Interviewer: The target is a YgjP-like metallopeptidase domain-containing protein from Kangiella.

Target sequence: MKQEGINNLNSFDYEVVRSDRKTLSIEVHHQKVKVRAPQKAPDDWIENFVYQKAQWIARKLVEQAEKNESRIKLQTGEEVSFMGRQRVLEVTQGASKIQLSDNELLIRTKELTHESMAKQLDRWLLNQAKELLPQKVQSWAEVMGLQKKLTGVRFRKTKTQWGHCTRQGMVQLNQLILLTPMFVIDYLIIHELSHLKHLNHSKRFWALVEKYCPDYQKAEVWLKQYGHSVWY

Starting minibinder: MLEVMKKVAGMTVEEIHKFLDTLDIDFYLNYIEEDEDGEITELEVQLFFKDGTEREFFYSKNEDGEWEVDEIL

A model of the two together, with the target as the first chain:
């Protein structure tokens, strides 16, 4: 059963799915809202829950839409950063190749579809991350006195996290950080390395980050404002 | 609460739904990332406590296929 959530001037559709459960939950996936409810939950209980959360739901839907709109379009003429330096994309048809020069990033594919180009860029960025970032991570770990706690560095593209640190001392970085400014790259490395000493974002964690990255808040502002713009 | 939220490490998304329901706390799930097979690999959980407080957690799968959790403050 489809229903409509309304808040102020904004509205969205939602689906109610009833099952054997105790609580109400809201799921957002691919711009679709689903509310899971107990089998016997009164309709007005569900509607009130959605009404009370409507602004929050609408904000999350807008955030998803804005992320999609700010993505790099993979077209000739688009500007992209690589390791803090701007390049202009050149997209051409031909045998597969990605080539970085002083002013350009060439993407050549047999098929000029976004999917095909994104897959090639994914592989290329992963290889670049593996080549360029481990030494930066090791250098910061040494400066911070954490090299004995660092057990490895790995790379994974994820949509919501720039990095992660395991309890075993593995630092994982999103290779898309290569497309951010250098001061953001450094902040993200220092941030994840600080987790080798402080797992939670406590006052002690932030003190450690600030010690090695005094202007870290500038990087956080940049990531909030522009972080979605490095996606493709 | 973070230690409780860590108990999902080996669960499927469906099992996570059932686990969160056992907490008797209304919640929100945002499915953020999928792998090539359509399996969810990252999700956001917001807990809506009866006293009006809210807590937010991010889950991501590691290389072993287990969920790791961070709380967003």
């Amino acid at each position: 059963m489809k229903q409509e959530g309304i808040n102020n001037l904004n509205s969205f559709d939602y689906e109610v799915v009833r099952s054997d459960r105790k609580t109400l939950s809201i799921e957002v996936h691919h711009q679709k809202v689903k509310v899971r409810a107990p089998q016997k939950a009164p309709d007005d209980w569900i509607e009130n829950f959605v009404y009370q959360k409507a602004q929050w739901i609408a904000r999350k839907l807008v955030e998803q839409a804005e992320k999609n709109e700010s993505r790099i379009k993979l077209q000739t003429g688009e500007e992209v950063s690589f390791m803090g330096r701007q390049r202009v994309l050149e997209v051409t048809q031909g045998a597969s190749k990605i080539q970085l020069s002083d002013n350009e990033l060439l993407i050549r594919t047999k098929e000029l579809t976004h999917e095909s180009m994104a897959k090639q860029l994914d592989r290329w960025l992963l290889n670049q991350a593996k080549e360029l970032l481990p030494q930066k991570v090791q250098s910061w770990a040494e400066v911070m006195g954490l090299q004995k706690k660092l057990t490895g560095v790995r790379f994974r593209k994820t949509k919501t996290q720039w990095g992660h640190c395991t309890r075993q001392g593995m630092v994982q970085l999103n290779q898309l950080i290569l497309l951010t400014p250098m001061f953001v790259i450094d902040y993200l490395i220092i941030h994840e390395l600080s987790h080798l000493k402080h797992l939670n974002h406590s006052k002690r964690f932030w003190a450690l980050v600030e010690k090695y990255c005094p202007d870290y808040q500038k990087a956080e502002v940049w990531l909030k404002q522009y972080g979605h713009s490095v996606w493709y | 609460m973070l230690e409780v939220m860590k108990k999902v490490a080996g669960m499927t998304v469906e099992e996570i739904h059932k686990f969160l329901d056992t907490l008797d706390i209304d919640f929100y799930l945002n499915y953020i990332e999928e792998d090539e097979d359509g399996e969810i690999t990252e999700l956001e959980v917001q807990l809506f406590f009866k006293d009006g407080t809210e807590r937010e957690f991010f889950y991501s799968k590691n290389e072993d296929g287990e969920w790791e959790v961070d709380e967003i403050l």

Designer: All structures and effects on binding here are computed, and none has been tested experimentally.

Interviewer: Binder Phe27 pairs its backbone with target Leu24 and Ile26 and rests against Ser25. Is the Phe27 to His mutant a stronger binder than the start?

Designer: Yes, it is predicted to be stronger and becomes the baseline. Histidine keeps the pairing and adds hydrogen bonds to target Arg21 and Ser25, so a polar ring probably suits these polar neighbors.

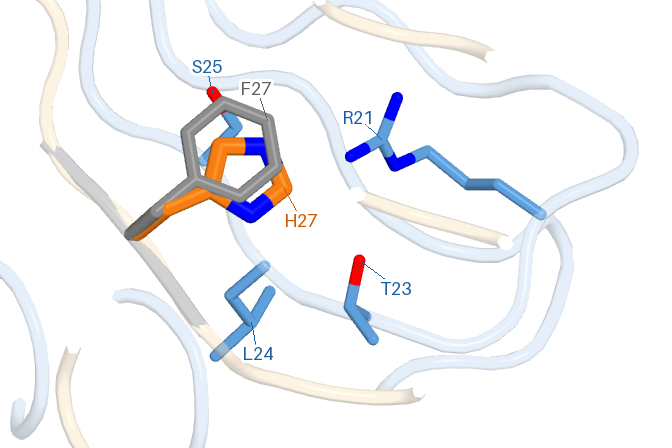
Phe27 to His, with the old side chain gray, the new one orange, and target Arg21, Thr23, Leu24 and Ser25 blue. Throughout, dashed lines are the polar contacts of just the one model drawn; the text follows the consensus of the predictions, so the two can differ.

Interviewer: Along that first strand, binder Tyr31 lies against target Glu27 and His29. Does Tyr31 to Val make the binder stickier?

Designer: Yes, stickier in the model, and the edit stays. Valine gives up target Glu27 but retains the His29 contact and a backbone bond to Val28. Its preference for strands may be what helps.

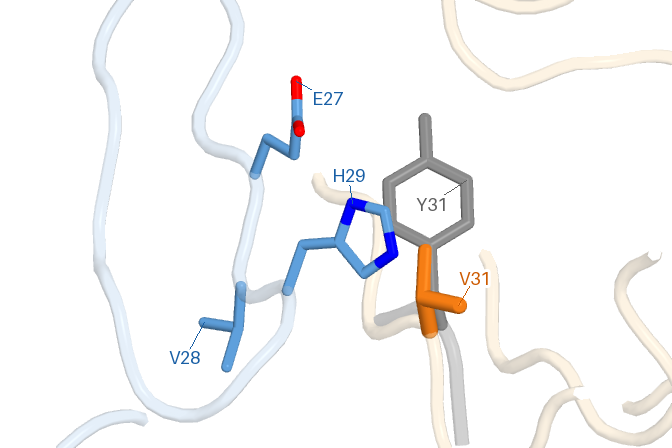
Tyr31 to Val beside target Glu27, Val28 and His29.

Interviewer: Binder His27 and Leu29 pair with the target backbone at Leu24, Ile26 and Val28. Would you expect His27 to Ala with Leu29 to Pro to help engagement?

Designer: No, they should hinder it severely, so both are dropped. No reliable bound arrangement emerges. Proline lacks the amide hydrogen used in strand pairing, a plausible cause, though alanine may contribute.

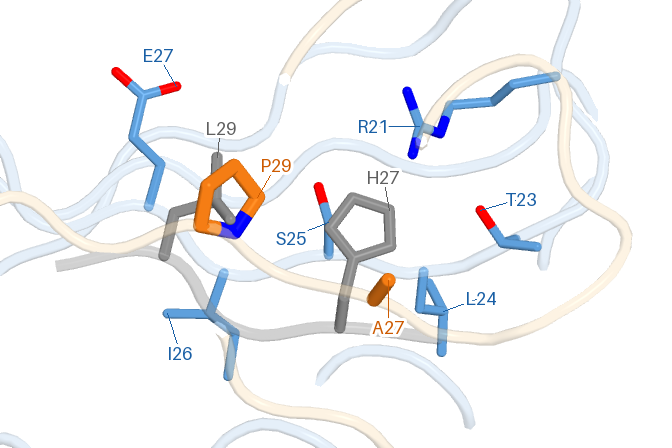
His27 to Ala and Leu29 to Pro, with target Arg21 and Thr23 through Glu27.

Interviewer: Binder Ser60, in the third strand, only grazes target Arg156. Is the interaction likely to be reinforced by Ser60 to Asp?

Designer: No, it is likely left as is, and serine stays. Aspartate forms a salt bridge with target Arg156, but losses elsewhere, including a bridge to target Lys130, may offset it.

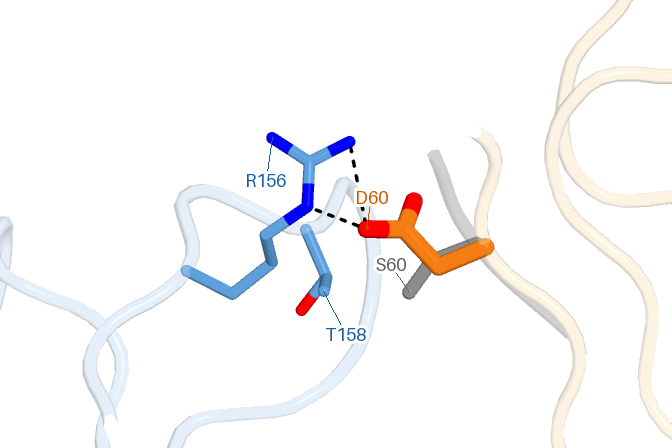
Ser60 to Asp near target Arg156 and Thr158.

Interviewer: In the second helix, binder Asp21 touches target Arg21 and hydrogen-bonds to Lys22 and Thr23. Is the Asp21 to Glu mutant stronger than the baseline?

Designer: No, predicted binding is equivalent, so aspartate remains. Glutamate gains a salt bridge to target Arg21 but loses some packing and the bond to Thr23's backbone, apparently an even trade.

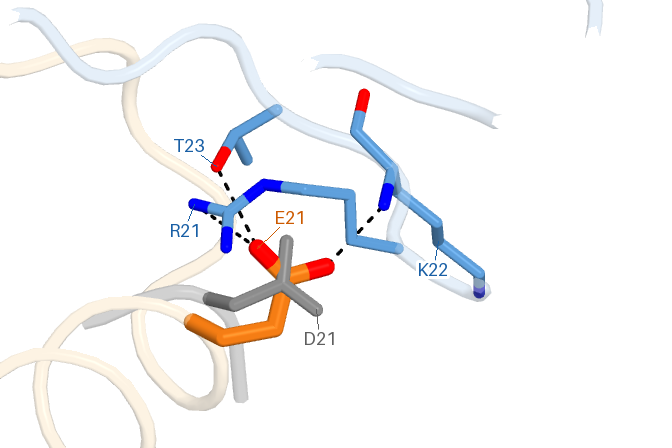
Asp21 to Glu beside target Arg21, Lys22 and Thr23.

Interviewer: Binder Ile32 touches target Lys159 and Thr160, while binder loop residue Glu63 meets target Leu126 and bridges to Lys130. Do Ile32 to Gln and Glu63 to Tyr make it stickier?

Designer: No, it is modelled as less sticky, and neither is kept. Glutamine hydrogen-bonds to target Lys67 and Thr160, and tyrosine to Phe155, Lys157 and Gln175. Lost salt bridges to target Lys130, Arg154 and Lys159 may outweigh those gains, but neither edit can be singled out.

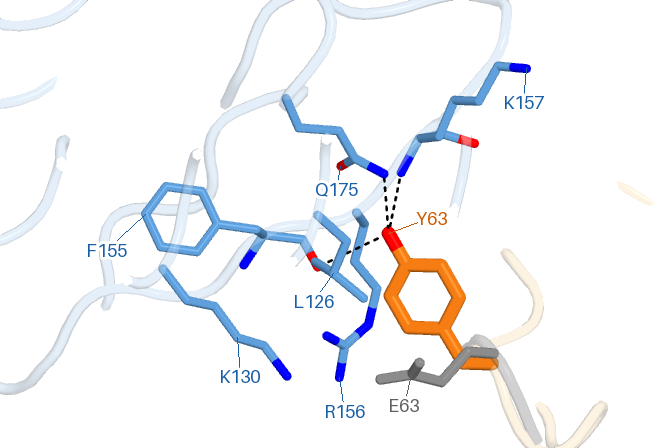
Glu63 to Tyr among target Leu126, Lys130, Phe155, Arg156, Lys157 and Gln175.

Interviewer: Binder Glu14, in the second helix, and Glu44, in the second strand, form salt bridges with target Arg36 and Lys60 respectively. Should Glu14 to Trp with Glu44 to Gln help engagement?

Designer: No, the pair should hinder it, and the baseline stands. Tryptophan finds no steady partner, and glutamine only brushes target Lys60. Losing either charge pair, or both, could be responsible.

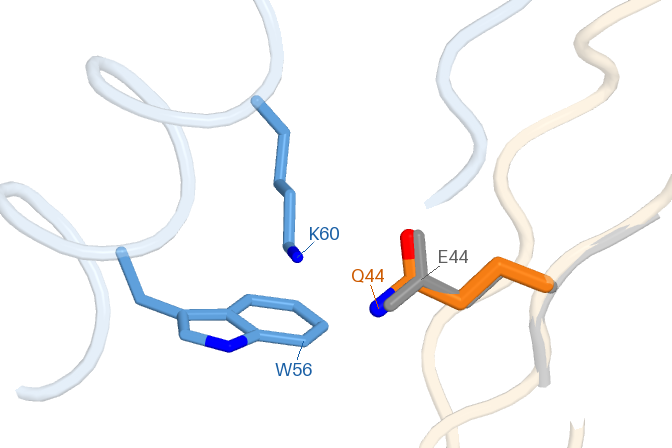
Glu44 to Gln near target Trp56 and Lys60.

Interviewer: In the fourth strand, binder Glu68 bridges to target Arg154 and Arg156. Is Glu68 to Asp likely to reinforce the interaction?

Designer: No, it is likely unchanged, so the baseline holds. Both bridges survive, suggesting that either acid can reach these arginines.

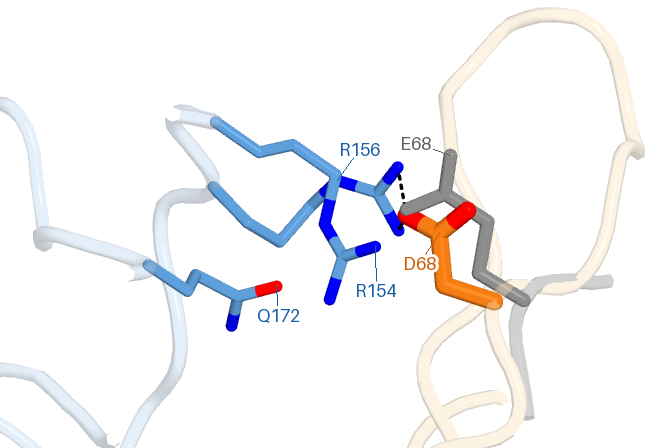
Glu68 to Asp with target Arg154, Arg156 and Gln172.

Interviewer: Binder Asp21 holds the target's Arg21 to Thr23 loop, and binder Glu42, in the second strand, touches target Thr158 and bonds to Lys159's backbone. Is a mutant with Asp21 to Glu and Glu42 to Lys stronger?

Designer: No, it is predicted to be far weaker and is discarded. The model cannot place it with confidence. Since Asp21 to Glu alone is neutral, suspicion falls on the lysine, which brings positive charge toward a basic target loop.

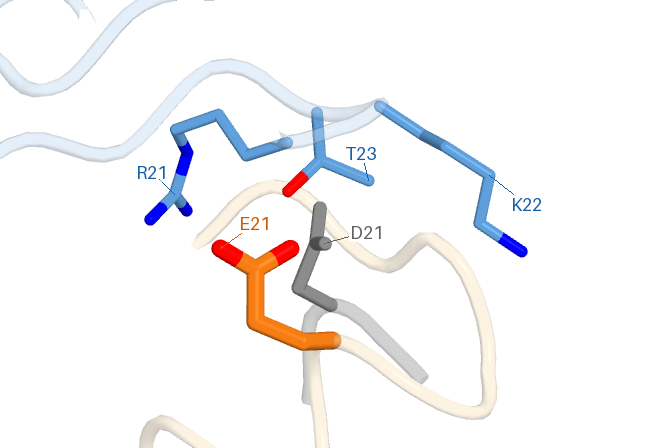
Asp21 to Glu in the double mutant, with target Arg21, Lys22 and Thr23.

Interviewer: Near the binder's C-terminus, Ile72 leans on target His164. Does Ile72 to His make it stickier?

Designer: No, less sticky by prediction, so isoleucine stays. Histidine makes no lasting contact, and binder Phe58 also loses target Thr158 and His164. A hydrophobic side chain seems to support this patch.

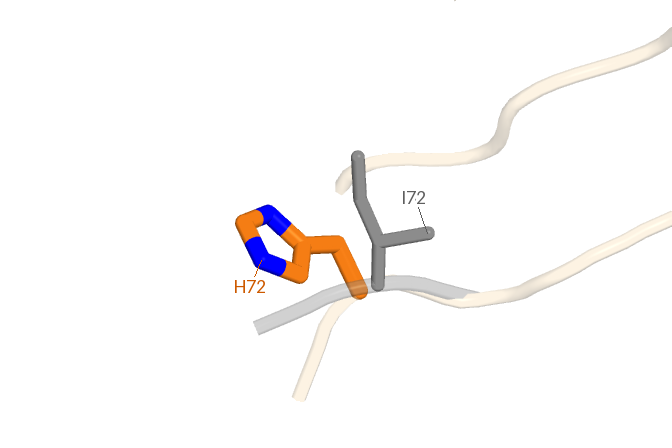
Ile72 to His, with no target residue near enough to draw.

Interviewer: Binder Glu14 bridges to target Arg36, and binder Tyr28 sits against target Ile26, Val28 and Trp56. Would you expect Glu14 to Leu with Tyr28 to Val to help?

Designer: Yes, they should help, and both enter the baseline. Leucine has no stable target contact. Valine nestles against target Ile26, Phe49 and Trp56, while binder Asn30 gains contact with target Trp56 and Lys60. A smaller residue may fit this hydrophobic patch better, though the credit belongs to the pair.

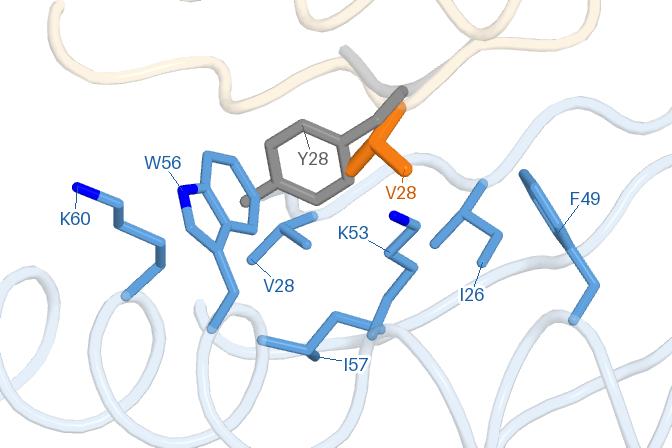
Tyr28 to Val among target residues including Ile26, Val28, Phe49 and Trp56.

Interviewer: Binder His27 now hydrogen-bonds to target Ser25 alongside its backbone pairing. Is the interaction likely to be reinforced by His27 to Phe?

Designer: No, likely undermined, so histidine remains. Phenylalanine preserves the pairing and packing but cannot make that side-chain bond. This again suggests that polarity matters here, although the bond comes and goes among the models with histidine.

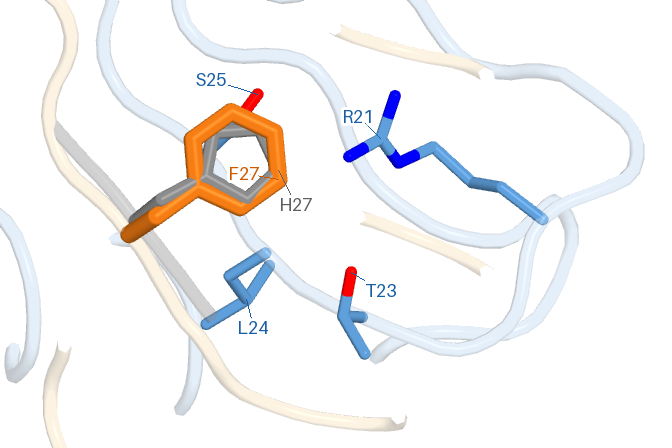
His27 to Phe beside target Arg21, Thr23, Leu24 and Ser25.

Interviewer: Binder Glu68 pairs with target Arg154 and Arg156, and the binder's terminal Leu73 contacts target Cys165, Thr166, Arg167, His195 and Leu199. Is a mutant with Glu68 to His and Leu73 to Phe stronger?

Designer: No, computed binding is weaker, and neither edit stays. Phenylalanine keeps the same partners, while histidine hydrogen-bonds to target Arg154 but loses both salt bridges. The missing charge is a likely cause, though the larger terminal residue could also matter.

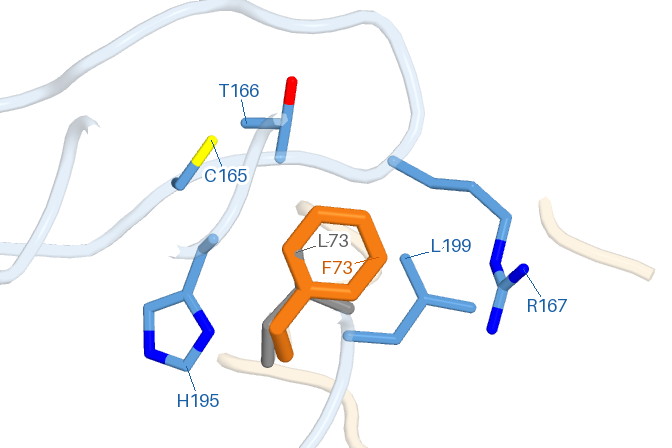
Leu73 to Phe among target Cys165, Thr166, Arg167, His195 and Leu199.

Interviewer: Binder Asp21 bonds to target Lys22 and Thr23. Binder Val31 touches target His29, and its backbone bonds to target Val28 and Gln64. Do Asp21 to Glu and Val31 to Ala make it stickier?

Designer: No, it is expected to be less sticky, so the baseline is unchanged. Glutamate keeps the loop bonds and bridges to target Arg21, while alanine trades valine's contacts for target Thr160. With Asp21 to Glu neutral on an earlier baseline, I suspect alanine, a poorer strand former.

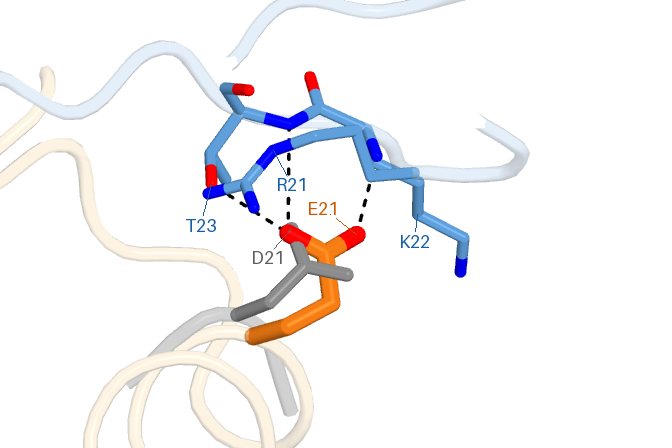
Asp21 to Glu in this mutant, near target Arg21, Lys22 and Thr23.

Interviewer: Binder Val28 touches target Ile26, Phe49 and Trp56, and binder Glu68 bridges to target Arg154 and Arg156. Would Val28 to Met with Glu68 to Asp help engagement?

Designer: Yes, they should help, and both are kept. Methionine contacts target Ile26, Lys53 and Trp56, and aspartate retains both bridges. Since Glu68 to Asp alone is neutral on an earlier baseline, methionine's flexible hydrophobic chain probably supplies the gain.

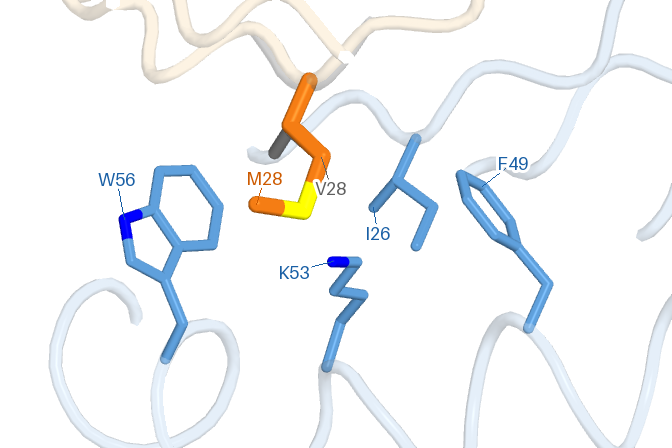
Val28 to Met among target Ile26, Phe49, Lys53 and Trp56.

Interviewer: Which design comes out best overall?

Designer: That mutant, which is predicted to bind far better than the start, with a confidently modelled interface. Its net edits are Glu14 to Leu, Phe27 to His, Tyr28 to Met, Tyr31 to Val and Glu68 to Asp.

Final sequence: MLEVMKKVAGMTVLEIHKFLDTLDIDHMLNVIEEDEDGEITELEVQLFFKDGTEREFFYSKNEDGEWDVDEIL

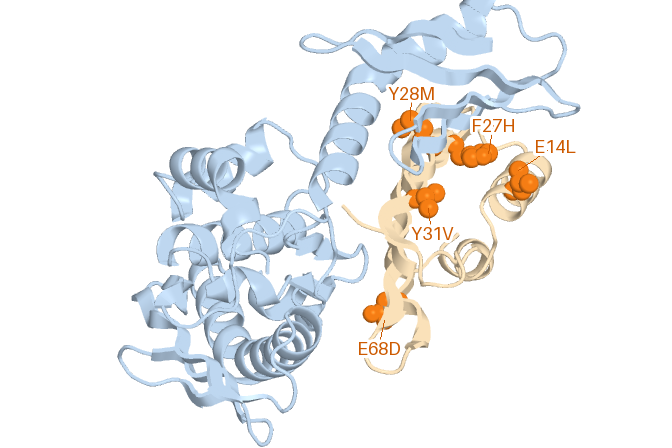
The final complex, with the target pale blue, the binder pale orange and side chains that differ from the start as orange spheres.

Interviewer: What does this target want from a binder?

Designer: The predictions favor a binder strand, positions 27 to 31, paired with target Leu24 through Val28. It does best with a polar histidine at 27, a flexible hydrophobic residue at 28 facing target Trp56, and a compact strand former such as valine at 31.

Around that strand, they favor acids at binder positions 42, 44 and 68 facing basic parts of the target, though that evidence comes from paired edits. Either acid serves at 21 and 68, and aliphatic residues suit 72 and 73. The predictions argue against proline in the paired strand, alanine at 31, positive charge at 42 and histidine at 72, and against counting on an extra salt bridge to raise predicted affinity.